The target is a KfrA N-terminal DNA-binding domain-containing protein from an unclassified Microbacterium, possibly a single domain of it.

Target sequence: MSIKPAAVSDDVFERVLAAIEVMAGSATLRRTKREIEKVAGLAHATVARAFAQDLREPTRYAINERFNALQGETGGLSAEGVEERNKDEQLEQGKERIKVLEGERAVHLQTIYALWLASQPDQSAAPIVRIKRPRSPNLQ

Starting binder: SLRERVRRVIELGKLVLKAGVLSREALIVLKRQVESRPEIKKLVSDEAREMMQYAIDENDQLMSRFWIDELIDDLEYALEQ

All structures and effects on binding described here are computed, not measured.

The first trial pairs E47Y with W67M and ranks far worse than the starting design, our initial baseline. Binder E47 forms a salt bridge with target R49, while W67 rests against target A48 and A52. The variant cannot be placed reliably on the target, and either the lost charge or the lost ring could be responsible.

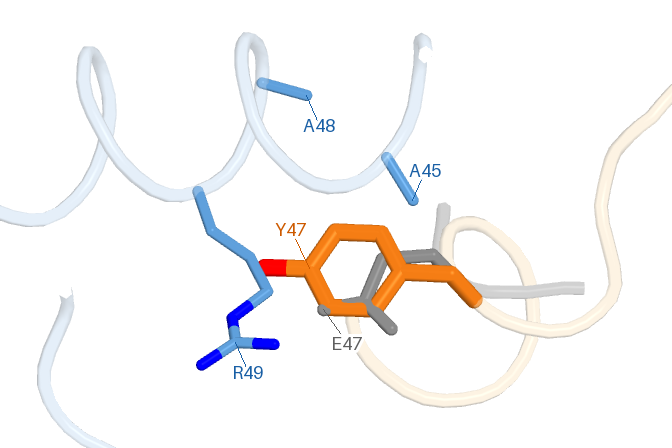
E47Y overlaid on the baseline pose near target A45, A48 and R49, with the old side chain gray, the new one orange and target residues blue. Here and below, any dashes link polar atoms that lie close in one sampled model; the discussion ignores those that don't recur across predictions.

E70K with Y77R is computed to be strongly unfavorable. On binder helix 5, E70 pairs with target K33 and Y77 lies against target R34. Both replacements would bring positive charge up to a basic residue, so repulsion is plausible, though the variant's binding mode is uncertain.

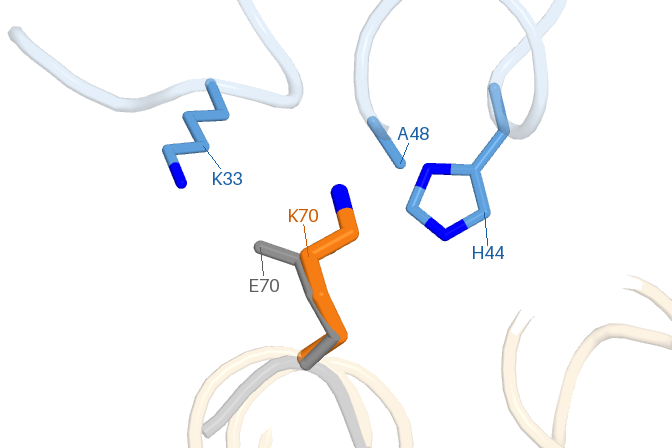
E70K overlaid on the baseline pose beside target K33, H44 and A48.

D57S leaves the ranking essentially unchanged. The aspartate on binder helix 4 hydrogen-bonds to target S2, and serine makes no lasting contact in its place. That bond seems to contribute little, and the baseline keeps D57.

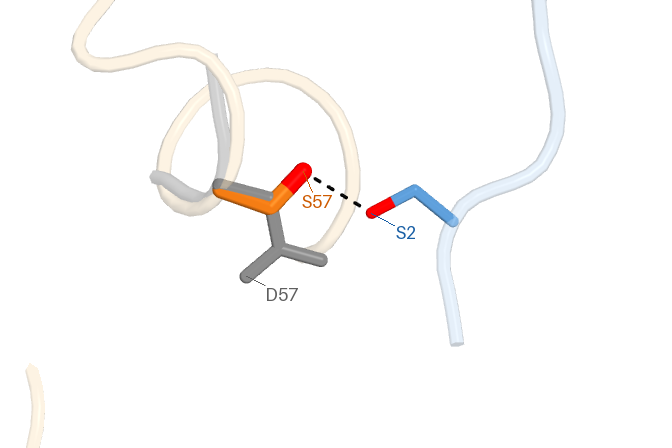
D57S next to target S2.

A48E ranks better and becomes the baseline. The binder's alanine on helix 4 has no consistent partner, whereas glutamate reaches target H44 and hydrogen-bonds to it. Binder W67 also gains contact with target R49. The longer polar side chain probably helps by engaging a histidine that alanine cannot.

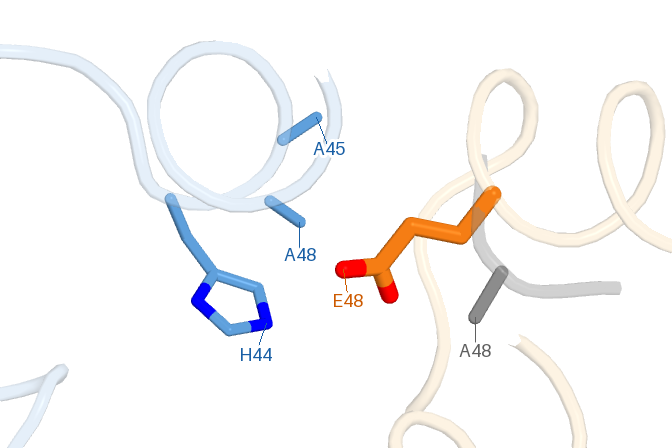
Binder A48E with target H44, A45 and A48.

Y77F is computed to be about neutral and is not kept. Both rings lie against target R34, suggesting that the tyrosine hydroxyl adds little.

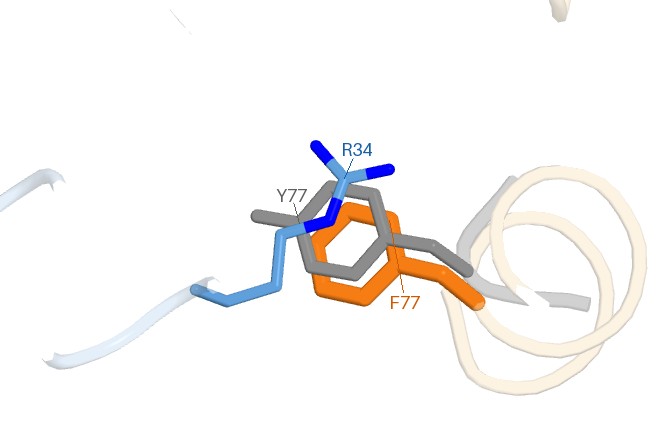
Y77F beside target R34.

Combining E47Q and W67Y ranks much worse. Glutamine gives up the charge that pairs with target R49, and tyrosine offers a smaller ring where tryptophan covers target A48, R49 and A52. No dependable pose emerges, and since the two positions again change together, their effects cannot be separated.

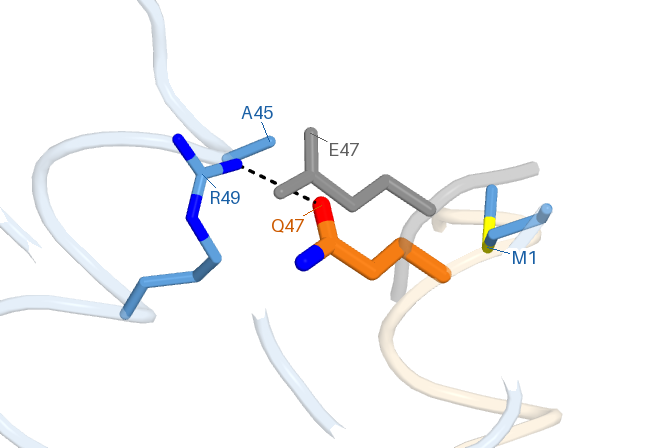
E47Q near target M1, A45 and R49.

S45E together with D73L is computed to be favorable, and both are carried forward. In the binder loop before helix 4, S45 only grazes target A45, while glutamate settles against target H44. D73 on helix 5, initially paired with target R34, by now hardly reaches it, and leucine just brushes target K33. The H44 contact is the more obvious gain, but this trial alone cannot assign the credit.

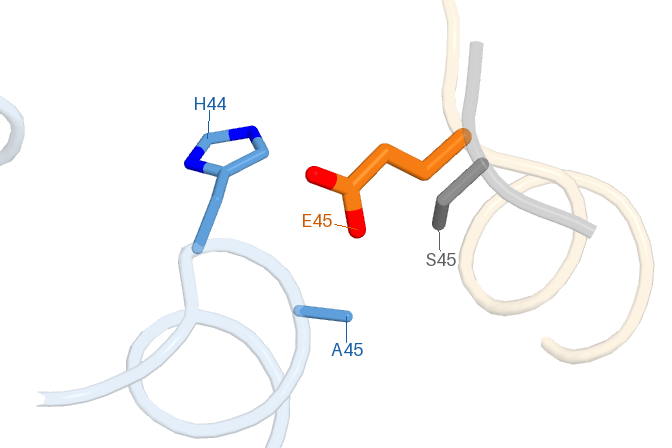
Binder S45E with target H44 and A45.

E45N ranks far worse. The baseline glutamate leans on target H44, and with asparagine the binder has no well-defined position on the target. The side chain is both shorter and uncharged, so either property could matter.

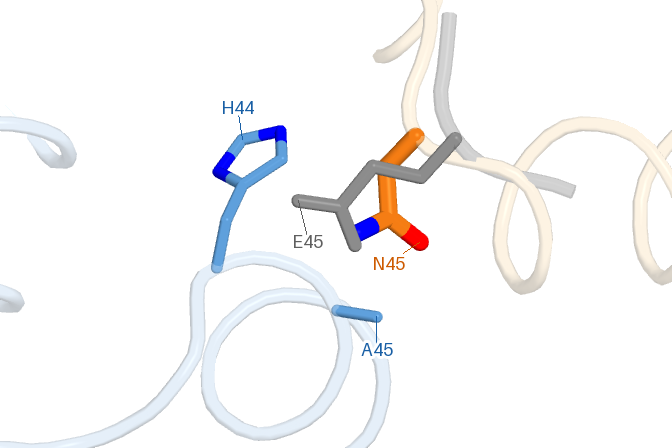
Binder E45N overlaid on the baseline pose near target H44 and A45.

The pair Y77W and E80K is computed to be very unfavorable. Near the end of binder helix 5, Y77 sits against target R34 and E80 forms a salt bridge with target R30. The larger ring may fit poorly, or the lysine may repel R30, but the pose is too uncertain to say.

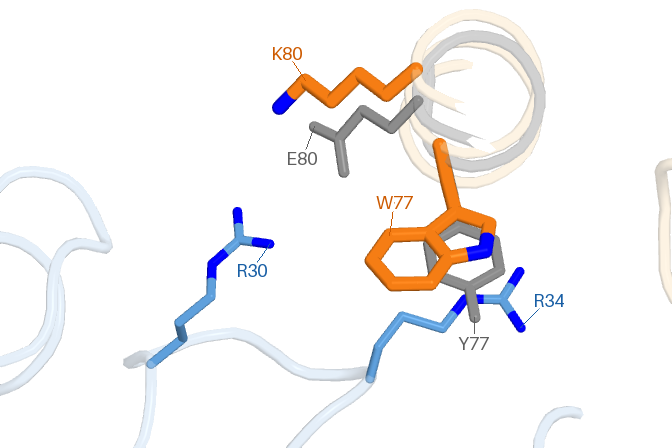
Y77W and E80K overlaid on the baseline pose with target R30 and R34.

With G13A and V16A, the design ranks better and becomes the new baseline. Neither position on binder helix 1 engages the target before or after, and binder M51 loses contact with target R49, so the contacts do not explain the gain. Alanine favors helices more than glycine or valine does, which may steady the binder's fold.

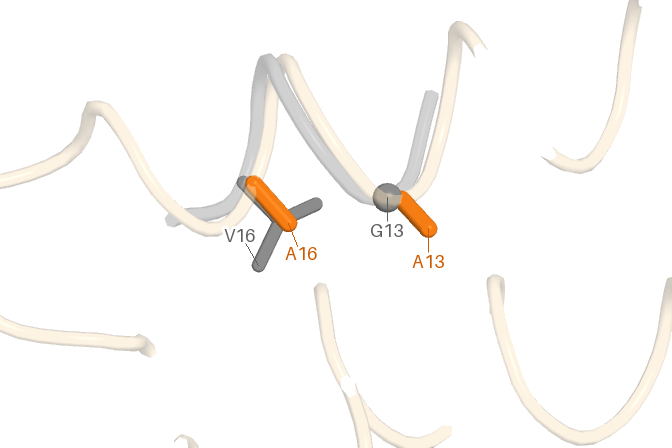
G13A and V16A, with no target residue near enough to draw.

L62T plus Y77I ranks much worse, and the complex is no longer modelled with confidence. Binder L62 normally meets target L55, and Y77 covers target R34. Threonine shrinks a hydrophobic contact, isoleucine removes an aromatic ring, and both are β-branched residues that may sit less comfortably in helix 5.

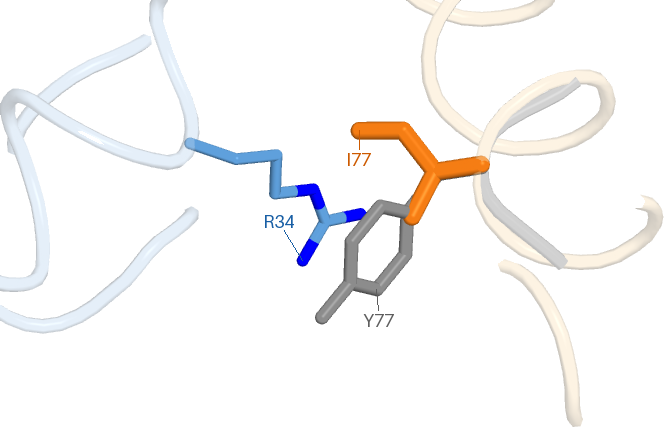
Y77I overlaid on the baseline pose beside target R34.

D60K with F66Y is computed to be strongly unfavorable. D60, in the loop between binder helices 4 and 5, pairs with target R56, and F66 nestles against target F51, A52 and L55. The variant's placement is unclear, but either like charges meeting or a hydroxyl entering a nonpolar patch could be costly.

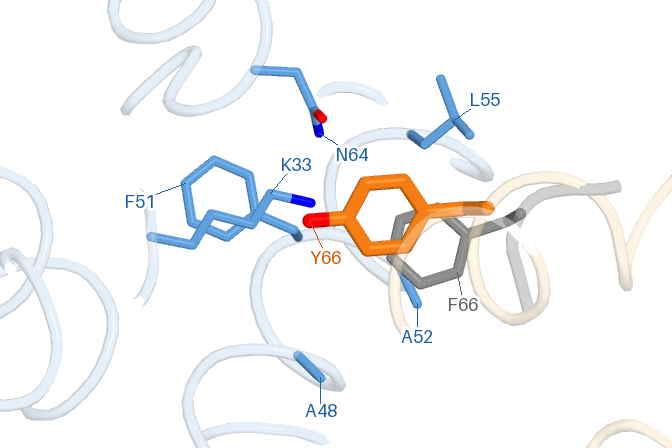
F66Y overlaid on the baseline pose among target K33, A48, F51, A52, L55 and N64.

L22D ranks better and joins the baseline. This binder loop position makes no persistent target contact as either residue. Elsewhere, binder M51 regains target R49, D57 bonds to the backbone of target S2, and M63 takes up target A52 as W67 lets it go. The benefit appears indirect, perhaps from a small shift in how the helices sit.

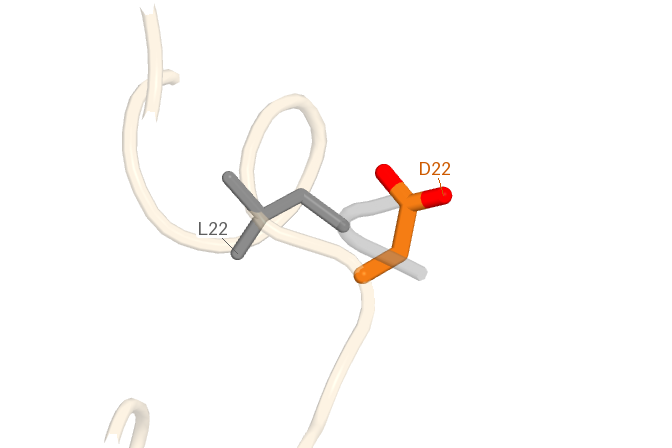
L22D, with no target residue near enough to draw.

Mutating E48N and D74E together ranks far worse. Binder N48 still hydrogen-bonds to target H44, and W67 recovers target A52. However, D74 on helix 5 has a salt bridge to target R34 and a hydrogen bond to H44, and glutamate only skims those residues. The extra methylene may misplace the carboxylate, although the lost charge at binder position 48 could also contribute.

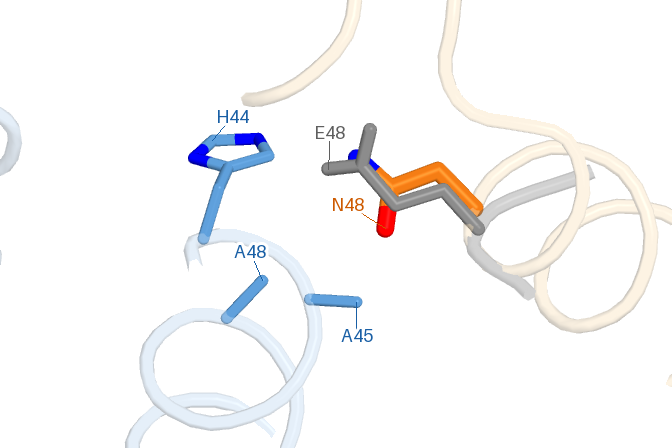
Binder E48N with target H44, A45 and A48.

Y54Q with F66M is computed to be highly unfavorable and yields no trustworthy pose. Y54 on binder helix 4 lies along target S2, I3, K4 and P5, while F66 covers the patch around target F51. Both mutations trade a broad ring for a flexible chain, which probably weakens the packing at one or both sites.

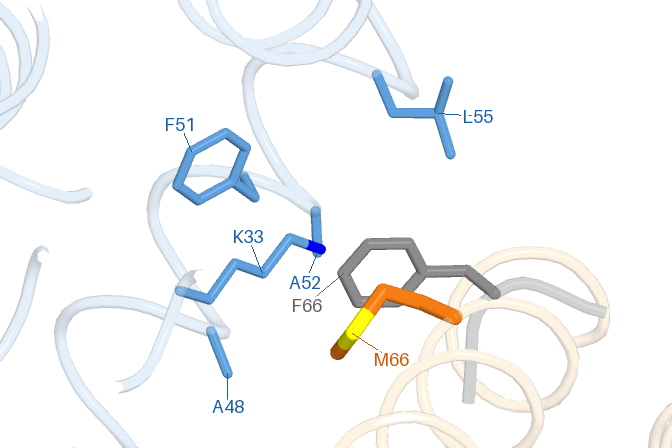
F66M among target K33, A48, F51, A52 and L55.

D74N with Y77F ranks worse. Binder F77 stays against target R34, and N74 hydrogen-bonds to target R34 and H44, but the salt bridge is gone. Since Y77F alone was neutral on an earlier baseline, the missing charge at position 74 is the likelier cause.

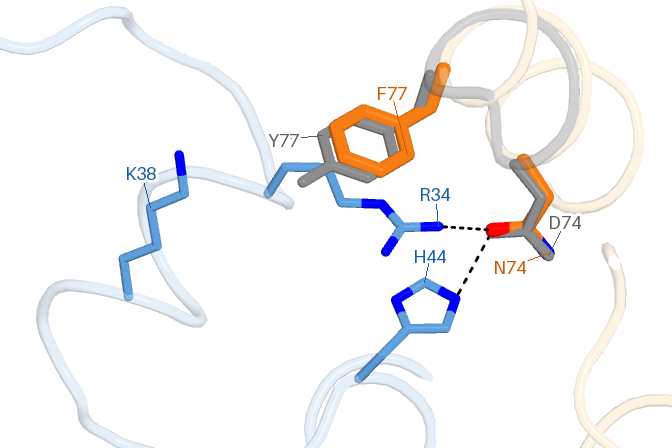
D74N and Y77F with target R34, K38 and H44.

L73F is computed to be markedly unfavorable. Leucine and phenylalanine both make only glancing contact with target K33, so the contacts offer no explanation. The ring may simply be too bulky for this part of helix 5.

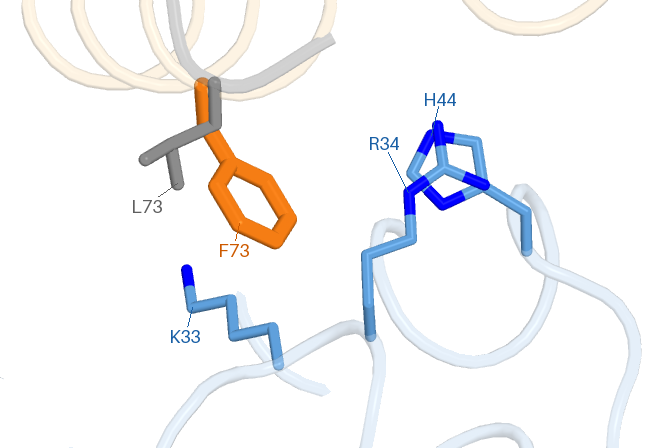
L73F near target K33, R34 and H44.

E45Q ranks level with the baseline, which keeps its glutamate. Both side chains rest on target H44 and hydrogen-bond to the backbone of target A45. Set beside the asparagine result, this suggests that length matters here more than charge.

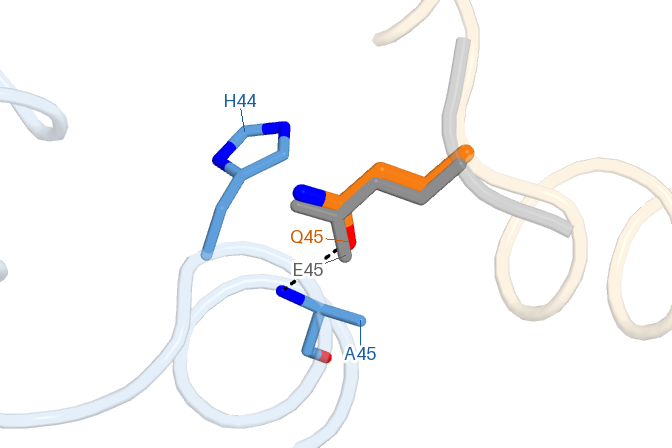
Binder E45Q with target H44 and A45.

E45S, restoring the starting residue, ranks worse. Serine loses the contact with target H44 and the backbone hydrogen bond, and only brushes target A45. Because binder L73 stays in place, this supports a contribution from E45 itself, although reach alone does not explain why asparagine fared worse than serine.

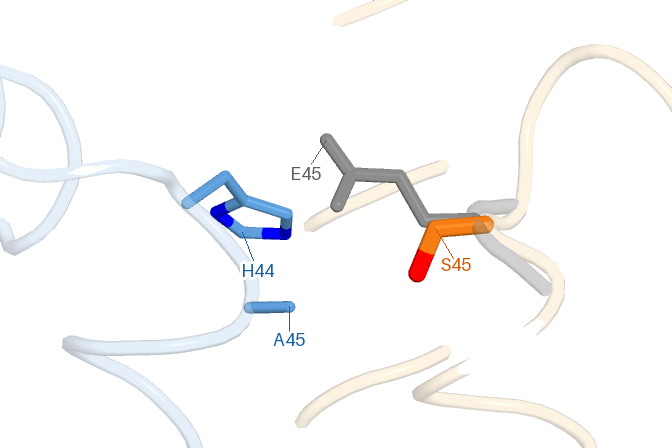
Binder E45S with target H44 and A45.

The best design overall carries G13A, V16A, L22D, S45E, A48E and D73L. It ranks far better than the start, and its predicted interface is confident.

Final binder: SLRERVRRVIELAKLALKAGVDSREALIVLKRQVESRPEIKKLVEDEEREMMQYAIDENDQLMSRFWIDELILDLEYALEQ

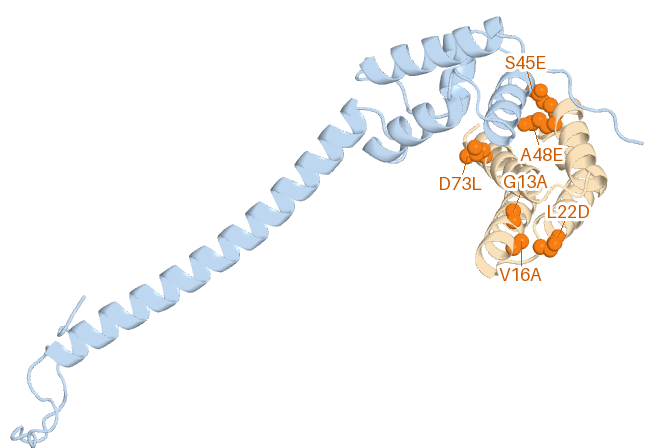
The final complex, with the target pale blue, the binder pale orange and side chains that differ from the start as orange spheres.

For this target, the predictions favor a nonpolar core bordered by acidic side chains. Binder Y54 and M51 cover the target's N-terminal loop, while L62, M63, F66 and W67 cover the helical face from target A48 to L55. Around them, binder E47, D60, E70, D74 and E80 pair with target R49, R56, K33, R34 and R30, respectively. Reversing those charges or replacing the core aromatics looks risky, though these were only tested in double mutations.

Near target H44, the predictions favor glutamate or glutamine at binder position 45, glutamate at 48 and aspartate at 74. Short side chains at 45 and phenylalanine at 73 are best avoided. Position 77 accepts tyrosine or phenylalanine against target R34, and the side-chain hydrogen bond from binder D57 appears dispensable. Away from the interface, the alanine pair at 13 and 16 and aspartate at 22 are also favored, probably through their effect on the binder's own structure.